Q: The target is mitochondrial glutaredoxin-2 from Endopterygota. The site mixes greasy side chains and a strand's polar backbone with charged residues on nearby helices. How does an antibody Fv cover such a surface and compensate for the water it displaces?

The target sequence is MSSKKLDLVKKLIESDFVVIFSKTFCPHCNVTKNIFEDIDQNFTAIELDRRKDCEEIQKVLKRITGARTVPRVFVNGVFIGGASDVKELYENGDLLKYLNNYNRT

The starting Fv is VH: DVQLVESGGGLVQPGGSRKLSCAASGFDFDDYDMHWVRQAPEKGLEWVAYISDEGDDKYYADTVKGRFTISRDNPKNTLFLQMTSLRSEDTAMYYCARDNQIIIGTYGIMDVWGAGTTVTVSS VL: DIQLTQSPASLAVSLGQRVTISCRASESNSEDALKYLQWYQQKPGQPPKLLIYAALVLRSGVPARFSGSGSGTDFSLNIHPVEEDDIAMYFCQQSLSFPITFGGGTKLEIK

Modelled complex:
């Protein structure tokens, strides 16, 4: 059961170049989405509060990222942080570097 | 608080055997792959062995293949390294380390380490 | 097997200076190049501590004066400004394939 849920989260992370685990009502999640929109980067948001398996997914996210809080942001399968981490990367110009470095052709 | 504590080191003669233990606490041990890594005195790090969370996959460095066996007892939260045919080159501090799948499908991101236990092989 | 060559083997710098530690892989680390390279810090008498994963990403709680970079087979750890707390051995490590391998290490001292 837990290994099935890990496989599910892996598939979600791999479903797009940028994947944000999010909740629809979360202000930090909205700030994070706006950052990616500002730099014209497409993303897939996984809205956990709209899922029956929300608790199980957050448990897996805690195991692999160190926290169950949203947002959890992945670029090409690499966890790059939560809202404050992404904001810092955006403000110091490093976010585009991560996007370019992890982009496969 | 996440902790790994190695034990079972000591002095052993060449050709001898020794079994190291690593006691895990503060996390769900059976959710994590594990490693043994060693460091000879005043030298660098050498990866020794890997075991998957369920114990069904194991990998070894060529320098220890056929002599060392990694195993785990998940109900007891314990990792083991059975060492046989010990040589002077096996003298080192032995660390156990927790693998974290921060990047899904990746092994070898060792996010928690024990303090180590020393094995000394001398005649 | 992927061999990692670190340089320099040791260095001593003044507080506040920039340090760059190089790690060169014997083969391409992957087409995703960066995902499989880690940096560890080992202070005297302590076990190693994970600093950076996937070549670029700081582990939570690691100071921003540490940074990583790389492309192809060439990777770097940068420390700026260097503080007294940074006296340690530094190791790169690849996780692309078994056997997992570490670089030979770089000893950082403060003059």
């Amino acid at each position: 059961m837990s290994s099935k849920k890990l496989d599910l989260v892996k598939k979600l992370i791999e479903s797009d170049f940028v994947v944000i685990f999010s909740k629809t009502f979360c202000p930090h999640c909205n700030v994070t989405k706006n950052i990616f929109e500002d730099i014209d980067q497409n993303f897939t948001a996984i809205e956990l509060d709209r899922r029956k398996d929300c608790e199980e997914i957050q448990k897996v996210l805690k195991r692999i990222t160190g926290a169950r809080t949203v947002p959890r942001v992945f670029v090409n399968g690499v966890f790059i942080g939560g809202a404050s981490d992404v904001k810092e990367l955006y403000e110091n110009g490093d976010l585009l570097k991560y996007l370019n470095n992890y982009n496969r052709t | 608080d996440v902790q790994l504590v190695e034990s079972g080191g000591g002095l052993v003669q060449p050709g001898g055997s020794r079994k190291l233990s690593c006691a895990a606490s503060g996390f769900d041990f059976d959710d994590y792959d594990m490693h043994w890594v060693r460091q000879a005195p005043e030298k660098g790090l050498e990866w020794v062995a890997y075991i998957s969370d369920e114990g069904d996959d194991k990998y070894y460095a060529d320098t220890v293949k056929g002599r060392f066996t990694i195993s785990r007892d998940n109900p007891k939260n314990t990792l083991f390294l059975q060492m046989t045919s010990l040589r002077s080159e096996d003298t080192a501090m032995y660390y156990c380390a927790r693998d974290n799948q921060i990047i899904i499908g990746t092994y070898g991101i060792m996010d928690v380490w024990g303090a180590g236990t020393t094995v000394t092989v001398s005649s | 097997d992927i061999q990692l060559t670190q340089s320099p083997a040791s260095l001593a710098v003044s507080l506040g200076q920039r340090v760059t530690i190089s790690c060169r892989a014997s083969e391409s680390n992957s087409e995703d190049a960066l995902k499989y390279l880690q940096w560890y810090q080992q202070k005297p008498g302590q076990p190693p501590k994970l600093l950076i994963y996937a070549a670029l990403v700081l582990r939570s709680g690691v100071p921003a004066r540490f940074s990583g970079s790389g492309s192809g087979t060439d990777f770097s750890l940068n420390i700026h400004p260097v503080e007294e707390d940074d006296i340690a051995m530094y190791f790169c490590q690849q996780s692309l394939s078994f056997p997992i391998t570490f670089g030979g290490g770089t000893k950082l001292e403060i003059k």

A: Each step tests mutations against the template, meaning the best design so far. All structures and binding effects here are predicted by a model, and none is an experimental finding. H: and L: mark the binder's heavy and light chains, and target residues have no prefix. Numbering is sequential along each chain.

Q: What comes of glutamate in place of H:Asp31, with asparagine in place of L:Asp32?

A: The starting Fv has no reliable placement, so the old contacts are unknown. The variant ranks higher and becomes the template. H:Glu31 lies against Met1 and Arg63, hydrogen-bonds with both and forms a salt bridge with Arg63, while L:Asn32 only grazes the target. Glutamate's longer reach may help, but neither mutation is tested alone.

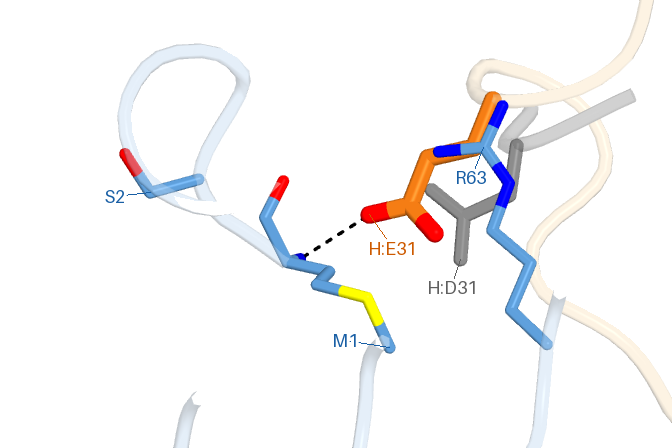
Glutamate in place of H:Asp31 near Met1 and Arg63, with the old side chain gray, the new one orange and target residues blue. Dashes in these pictures mark polar contacts in a single prediction; only those that persist from model to model count as bonds in the text.

Q: And glutamine in place of H:Asn100, with phenylalanine in place of H:Ile102?

A: Both old residues, in CDR-H3, merely brush the target around Ile64. The modelled interaction gets stronger, and both mutations are kept. H:Gln100 hydrogen-bonds to Arg63 and touches Ile64. H:Phe102 rests on Thr65 and Phe79 and pairs backbones with Phe79. Together, the larger side chains probably close gaps.

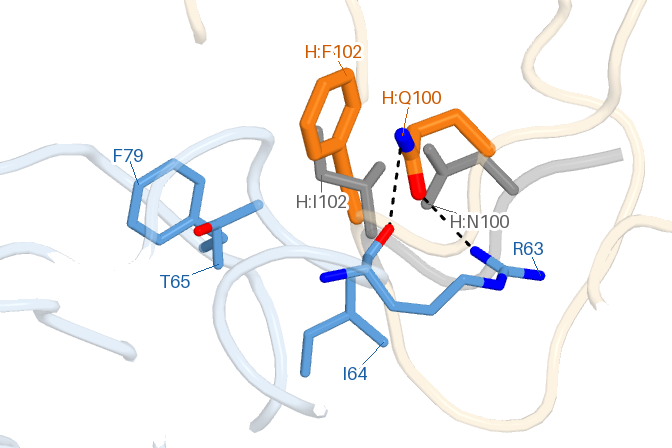
Glutamine in place of H:Asn100 and phenylalanine in place of H:Ile102, with Arg63, Ile64, Thr65 and Phe79.

Q: What about serine in place of H:Tyr32 and threonine in place of H:Ile104?

A: The tyrosine leans on Arg63, the isoleucine on Leu6, Lys10 and Ile13. This pair ranks lower, so the template stands. H:Ser32 has no lasting contact, and H:Thr104 loses Leu6, though it gains a backbone hydrogen bond with Gly77. Smaller, polar side chains presumably bury less surface.

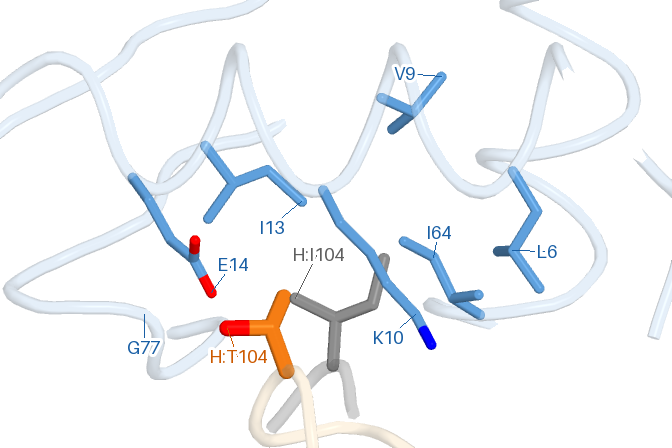
Threonine in place of H:Ile104, near Leu6, Lys10, Ile13 and Gly77.

Q: Tryptophan in place of H:Phe102, with aspartate in place of L:Lys35?

A: The phenylalanine covers Thr65 and Phe79. The lysine, in CDR-L1, hydrogen-bonds to the Asn76 backbone and lies along Asn76, Val78 and Tyr102. By the model, the variant is less likely to bind. Tryptophan preserves the ring's contacts, while L:Asp35 trades the lysine's for a salt bridge with Arg104. That trade may be the cost, though the two effects are not separated.

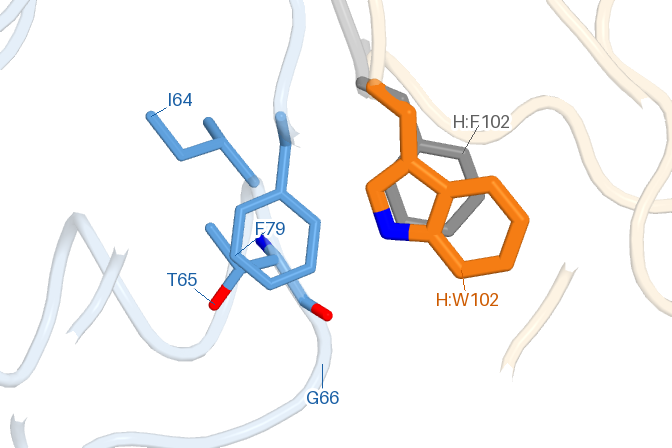
Tryptophan in place of H:Phe102, beside Thr65 and Phe79.

Q: How about tyrosine in place of H:Phe102 and alanine in place of H:Ile103?

A: The ring sits on Thr65 and Phe79, the isoleucine on Val78. The ranking is about the same, and the template stays. H:Tyr102 keeps the backbone bond to Phe79 without packing against it, and H:Ala103 hardly reaches Val78. New contacts, including a salt bridge from H:Asp53 to Arg63, may offset these losses.

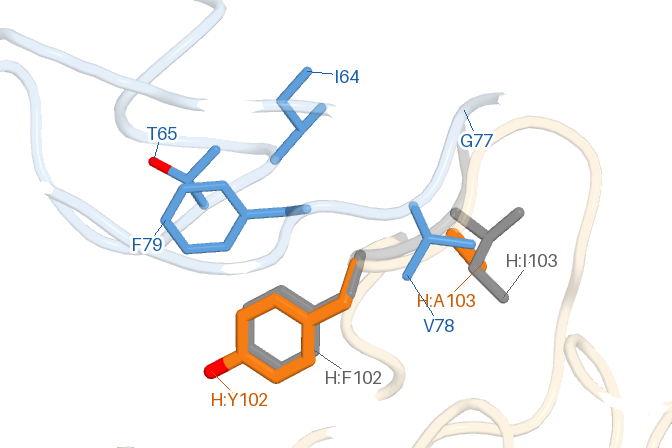
Tyrosine in place of H:Phe102 and alanine in place of H:Ile103, with Thr65, Val78 and Phe79.

Q: What does aspartate in place of L:Leu34 do?

A: This CDR-L1 leucine rests against Asn101. The variant ranks far lower, and the model cannot place it with confidence. A carboxylate is costly to strip of water, which may matter here.

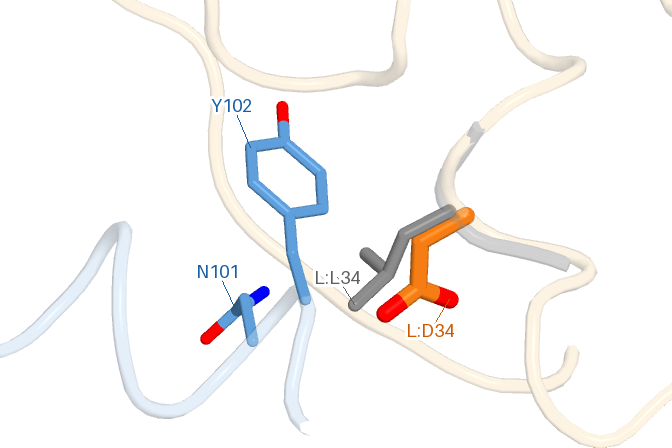
Aspartate in place of L:Leu34, near Asn101 and Tyr102.

Q: And asparagine in place of H:Gly105?

A: The glycine just skims Lys10. The modelled interaction is essentially unchanged, so glycine stays. H:Asn105 hydrogen-bonds to Lys10 and Glu14, but such bonds may do little more than replace those made with water.

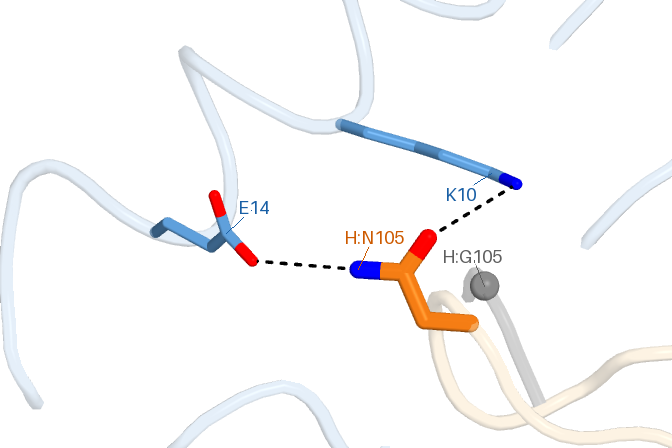
Asparagine in place of H:Gly105, with Lys10 and Glu14.

Q: What follows from valine in place of H:Ile103?

A: The isoleucine contacts Val78. The variant is expected to be a much stronger binder and becomes the template. Valine still touches Val78, while H:Ile104 gains a backbone hydrogen bond with Gly77. Removing one carbon may let the loop settle against the strand. However, that bond also appears in variants that bring no gain, so it cannot alone explain this result.

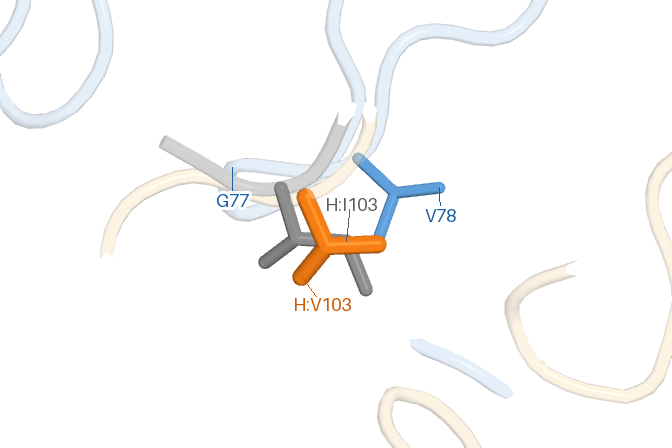
Valine in place of H:Ile103, beside Gly77 and Val78.

Q: Arginine in place of H:Tyr107?

A: This CDR-H3 tyrosine has no persistent contact with the target. The design ranks higher, and arginine is carried forward. It has no steady partner on the target either, so the contacts leave the gain unexplained.

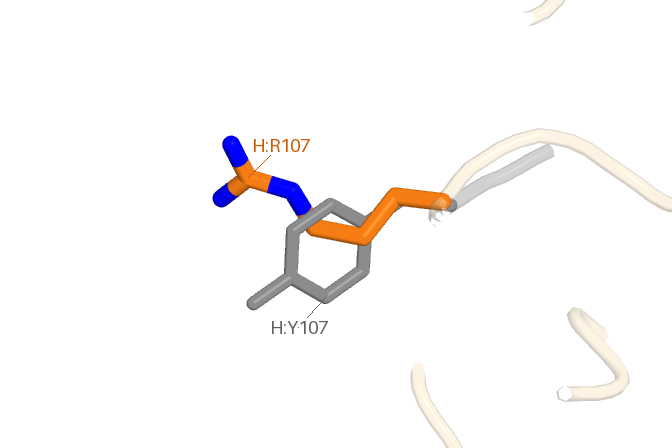
Arginine in place of H:Tyr107, with no target residue near enough to draw.

Q: What about isoleucine in place of H:Glu31, with arginine in place of L:Leu34?

A: The glutamate engages Met1 and Arg63, the leucine Asn101. The variant is about as likely to bind, by the model, and is not adopted. H:Ile31 touches Met1 and Arg63. L:Arg34 forms a salt bridge with Glu14 and bonds to the Asn76 backbone, while L:Lys35 lets go of Asn76 and Val78. Gains and losses plausibly cancel.

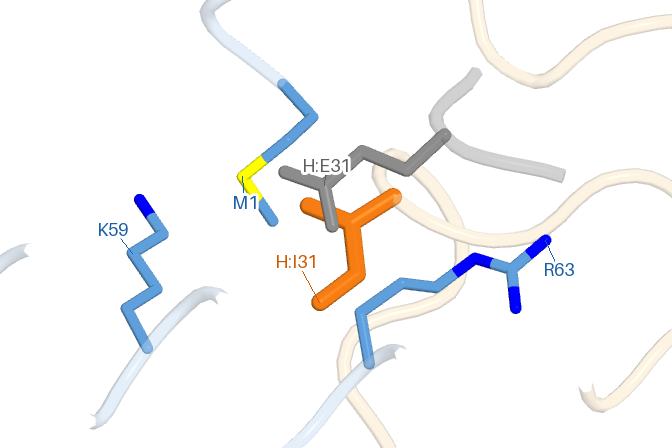
Isoleucine in place of H:Glu31, near Met1, Lys59 and Arg63.

Q: How does aspartate in place of L:Leu34 fare on the present template?

A: The leucine still lies against Asn101. The modelled interaction gets weaker. This time the Fv can be placed, with L:Asp34 hydrogen-bonding to Asn101 and pairing with Arg104. These bonds apparently do not repay the lost nonpolar contact and the cost of dehydrating the acid.

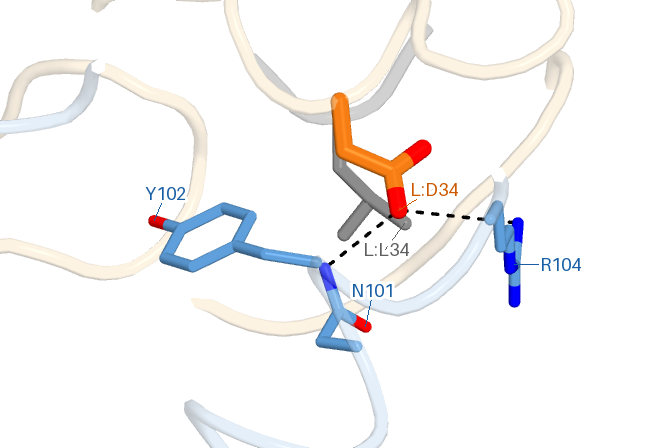
Aspartate in place of L:Leu34, with Asn101, Tyr102 and Arg104.

Q: And lysine in place of both H:Tyr32 and H:Ile104?

A: The tyrosine meets Arg63, and the isoleucine meets Lys10, Ile13 and Gly77. This design ranks far lower. H:Lys32 bonds to the Arg63 backbone, while H:Lys104 gains a salt bridge with Glu14 but loses Ile13. Lost hydrophobic packing and added positive charge near Arg63 and Lys10 could both contribute.

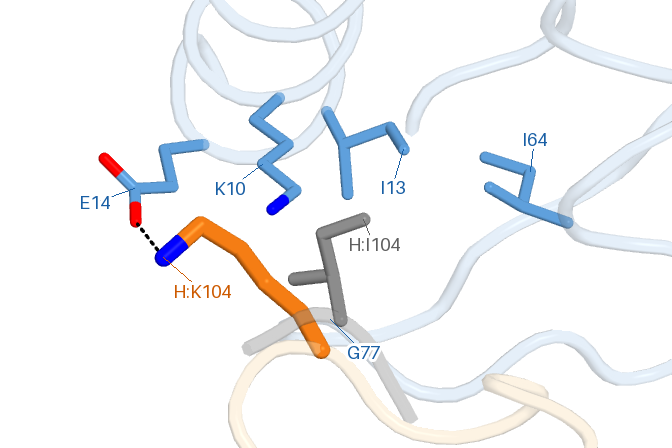
Lysine in place of H:Ile104, near Lys10, Ile13 and Glu14.

Q: What does arginine in place of H:Ile104 do by itself?

A: Again the isoleucine starts against Lys10, Ile13 and Gly77. The variant is expected to be a weaker binder. Arginine pairs with Glu14, but gives up Ile13 and brings its charge close to Lys10. This suggests that the spot suits a hydrocarbon better than a cation.

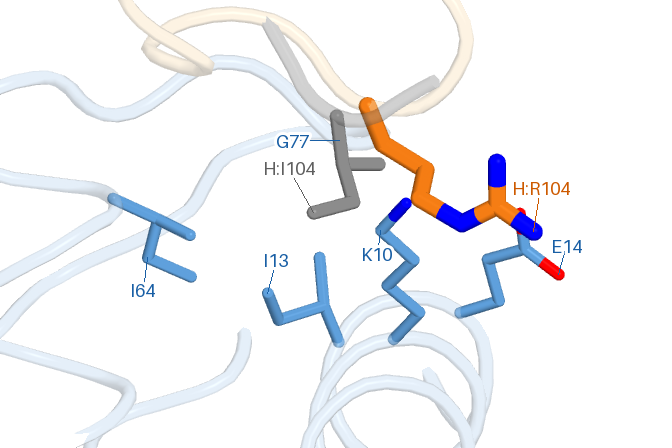
Arginine in place of H:Ile104, with Lys10, Ile13, Glu14 and Gly77.

Q: Valine in place of L:Leu34, with aspartate in place of L:Tyr53?

A: The leucine touches Asn101, and the tyrosine, a framework residue, hydrogen-bonds to the Phe79 backbone. By the model, binding is far less likely, and no dependable pose emerges. The shorter side chains may fail to reach their partners, but the loss cannot be assigned to either one.

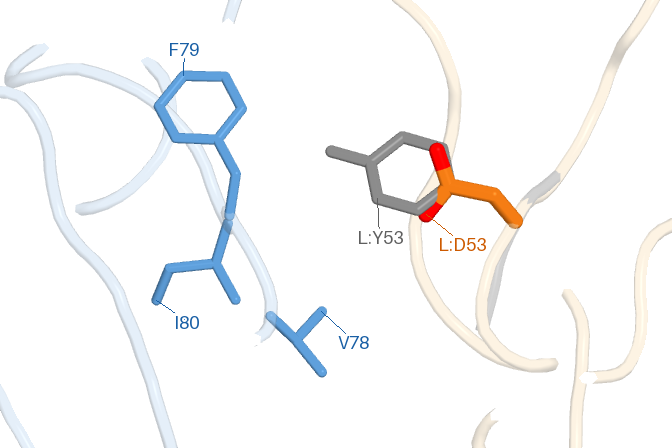
Aspartate in place of L:Tyr53, overlaid on the template's pose near Val78, Phe79 and Ile80.

Q: How about histidine in place of H:Gln100?

A: The glutamine hydrogen-bonds to Arg63. Histidine ranks lower, although it bonds to the backbones of Arg63 and Ile64 and rests on Ile64 and Thr65. H:Glu31 loses its backbone bond to Arg63, so the rigid ring may disturb the neighbouring fit.

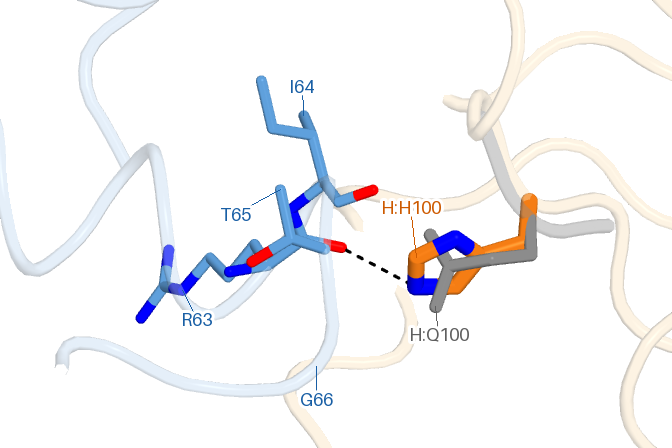
Histidine in place of H:Gln100, beside Arg63, Ile64 and Thr65.

Q: What comes of leucine in place of H:Phe29 and glycine in place of H:Ile104?

A: The phenylalanine has no regular target contact, whereas the isoleucine covers Lys10, Ile13 and Gly77. The modelled interaction gets much weaker. H:Leu29 also stays off the target, and H:Gly104 retains only the backbone bond with Gly77. Lost packing and a floppier loop are likely causes, though the leucine could also alter the shape of CDR-H1.

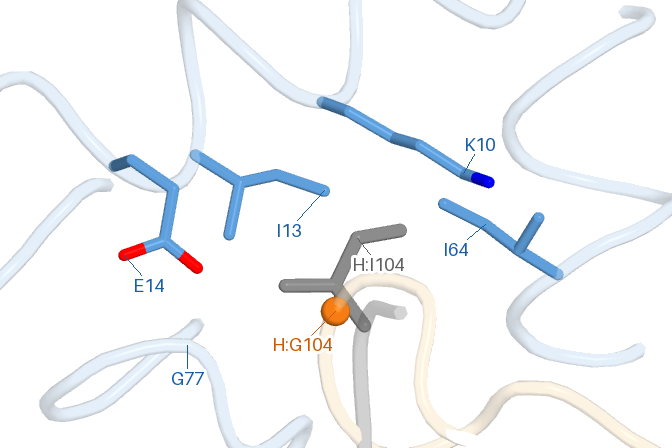
Glycine in place of H:Ile104, near Lys10, Ile13 and Gly77.

Q: And leucine in place of H:Phe102, with valine in place of L:Ala54?

A: The phenylalanine touches Thr65 and pairs backbones with Phe79. The alanine, in CDR-L2, nestles against Val78 and Tyr102, with a backbone bond to the latter. The variant ranks far lower and has no trustworthy placement. Valine may crowd a tight spot, or leucine may be a poor substitute for the ring.

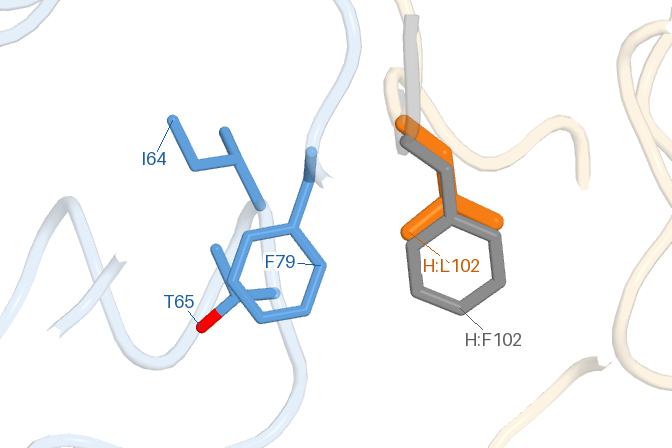
Leucine in place of H:Phe102, with Ile64, Thr65 and Phe79.

Q: What about phenylalanine in place of H:Tyr32 and glycine in place of L:Ser30?

A: The tyrosine leans on Arg63, and the serine has no stable target contact. The pair is more likely to bind, by the model, and is kept. H:Phe32 only grazes Arg63, and L:Gly30 stays clear of the target. Arg63 loses its bond to H:Gln100 but gains packing from H:Glu31 and a salt bridge with H:Asp53, while H:Phe102 again lies against Phe79. The benefit may therefore be indirect, from either mutation or both.

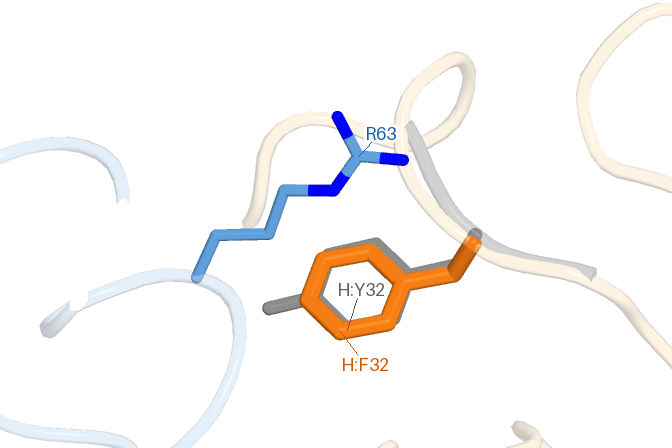
Phenylalanine in place of H:Tyr32, beside Arg63.

Q: Where does that leave the design?

A: That template is the best overall and ranks far higher than the start. It carries H:Glu31, H:Phe32, H:Gln100, H:Phe102, H:Val103, H:Arg107, L:Gly30 and L:Asn32.

Its sequence is VH: DVQLVESGGGLVQPGGSRKLSCAASGFDFDEFDMHWVRQAPEKGLEWVAYISDEGDDKYYADTVKGRFTISRDNPKNTLFLQMTSLRSEDTAMYYCARDQQFVIGTRGIMDVWGAGTTVTVSS VL: DIQLTQSPASLAVSLGQRVTISCRASESNGENALKYLQWYQQKPGQPPKLLIYAALVLRSGVPARFSGSGSGTDFSLNIHPVEEDDIAMYFCQQSLSFPITFGGGTKLEIK

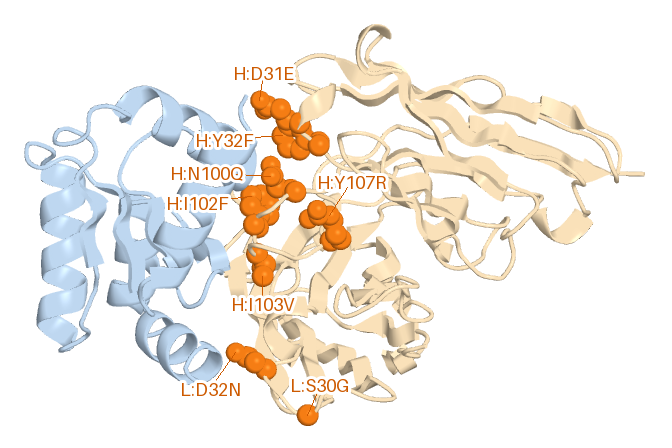
The whole final complex, with the target pale blue, the binder pale orange and side chains that differ from the start as orange spheres.

Q: What does this target want from a binder?

A: The predictions favor a CDR-H3 that pairs its backbone with Gly77 and Phe79 and presents well-fitted nonpolar side chains. That means an aromatic H:Phe102 on Thr65 and Phe79, a compact H:Val103 on Val78, and a branched H:Ile104 on Lys10 and Ile13. Nearby, the acidic H:Glu31 and H:Asp53 attend to Arg63.

On the light chain, they favor keeping L:Leu34 on Asn101, the long L:Lys35 and small L:Ala54 against Val78 and Tyr102, and L:Tyr53 bonded to Phe79, although the latter three are changed only in paired mutations. L:Leu56 and L:Val57, never varied, add nonpolar cover on Tyr98 and Tyr102.

They disfavor aspartate in place of L:Leu34, histidine in place of H:Gln100, and a positive charge or, less certainly, a small residue in place of H:Ile104. An extra salt bridge or hydrogen bond is generally a poor predicted trade here when it displaces existing packing.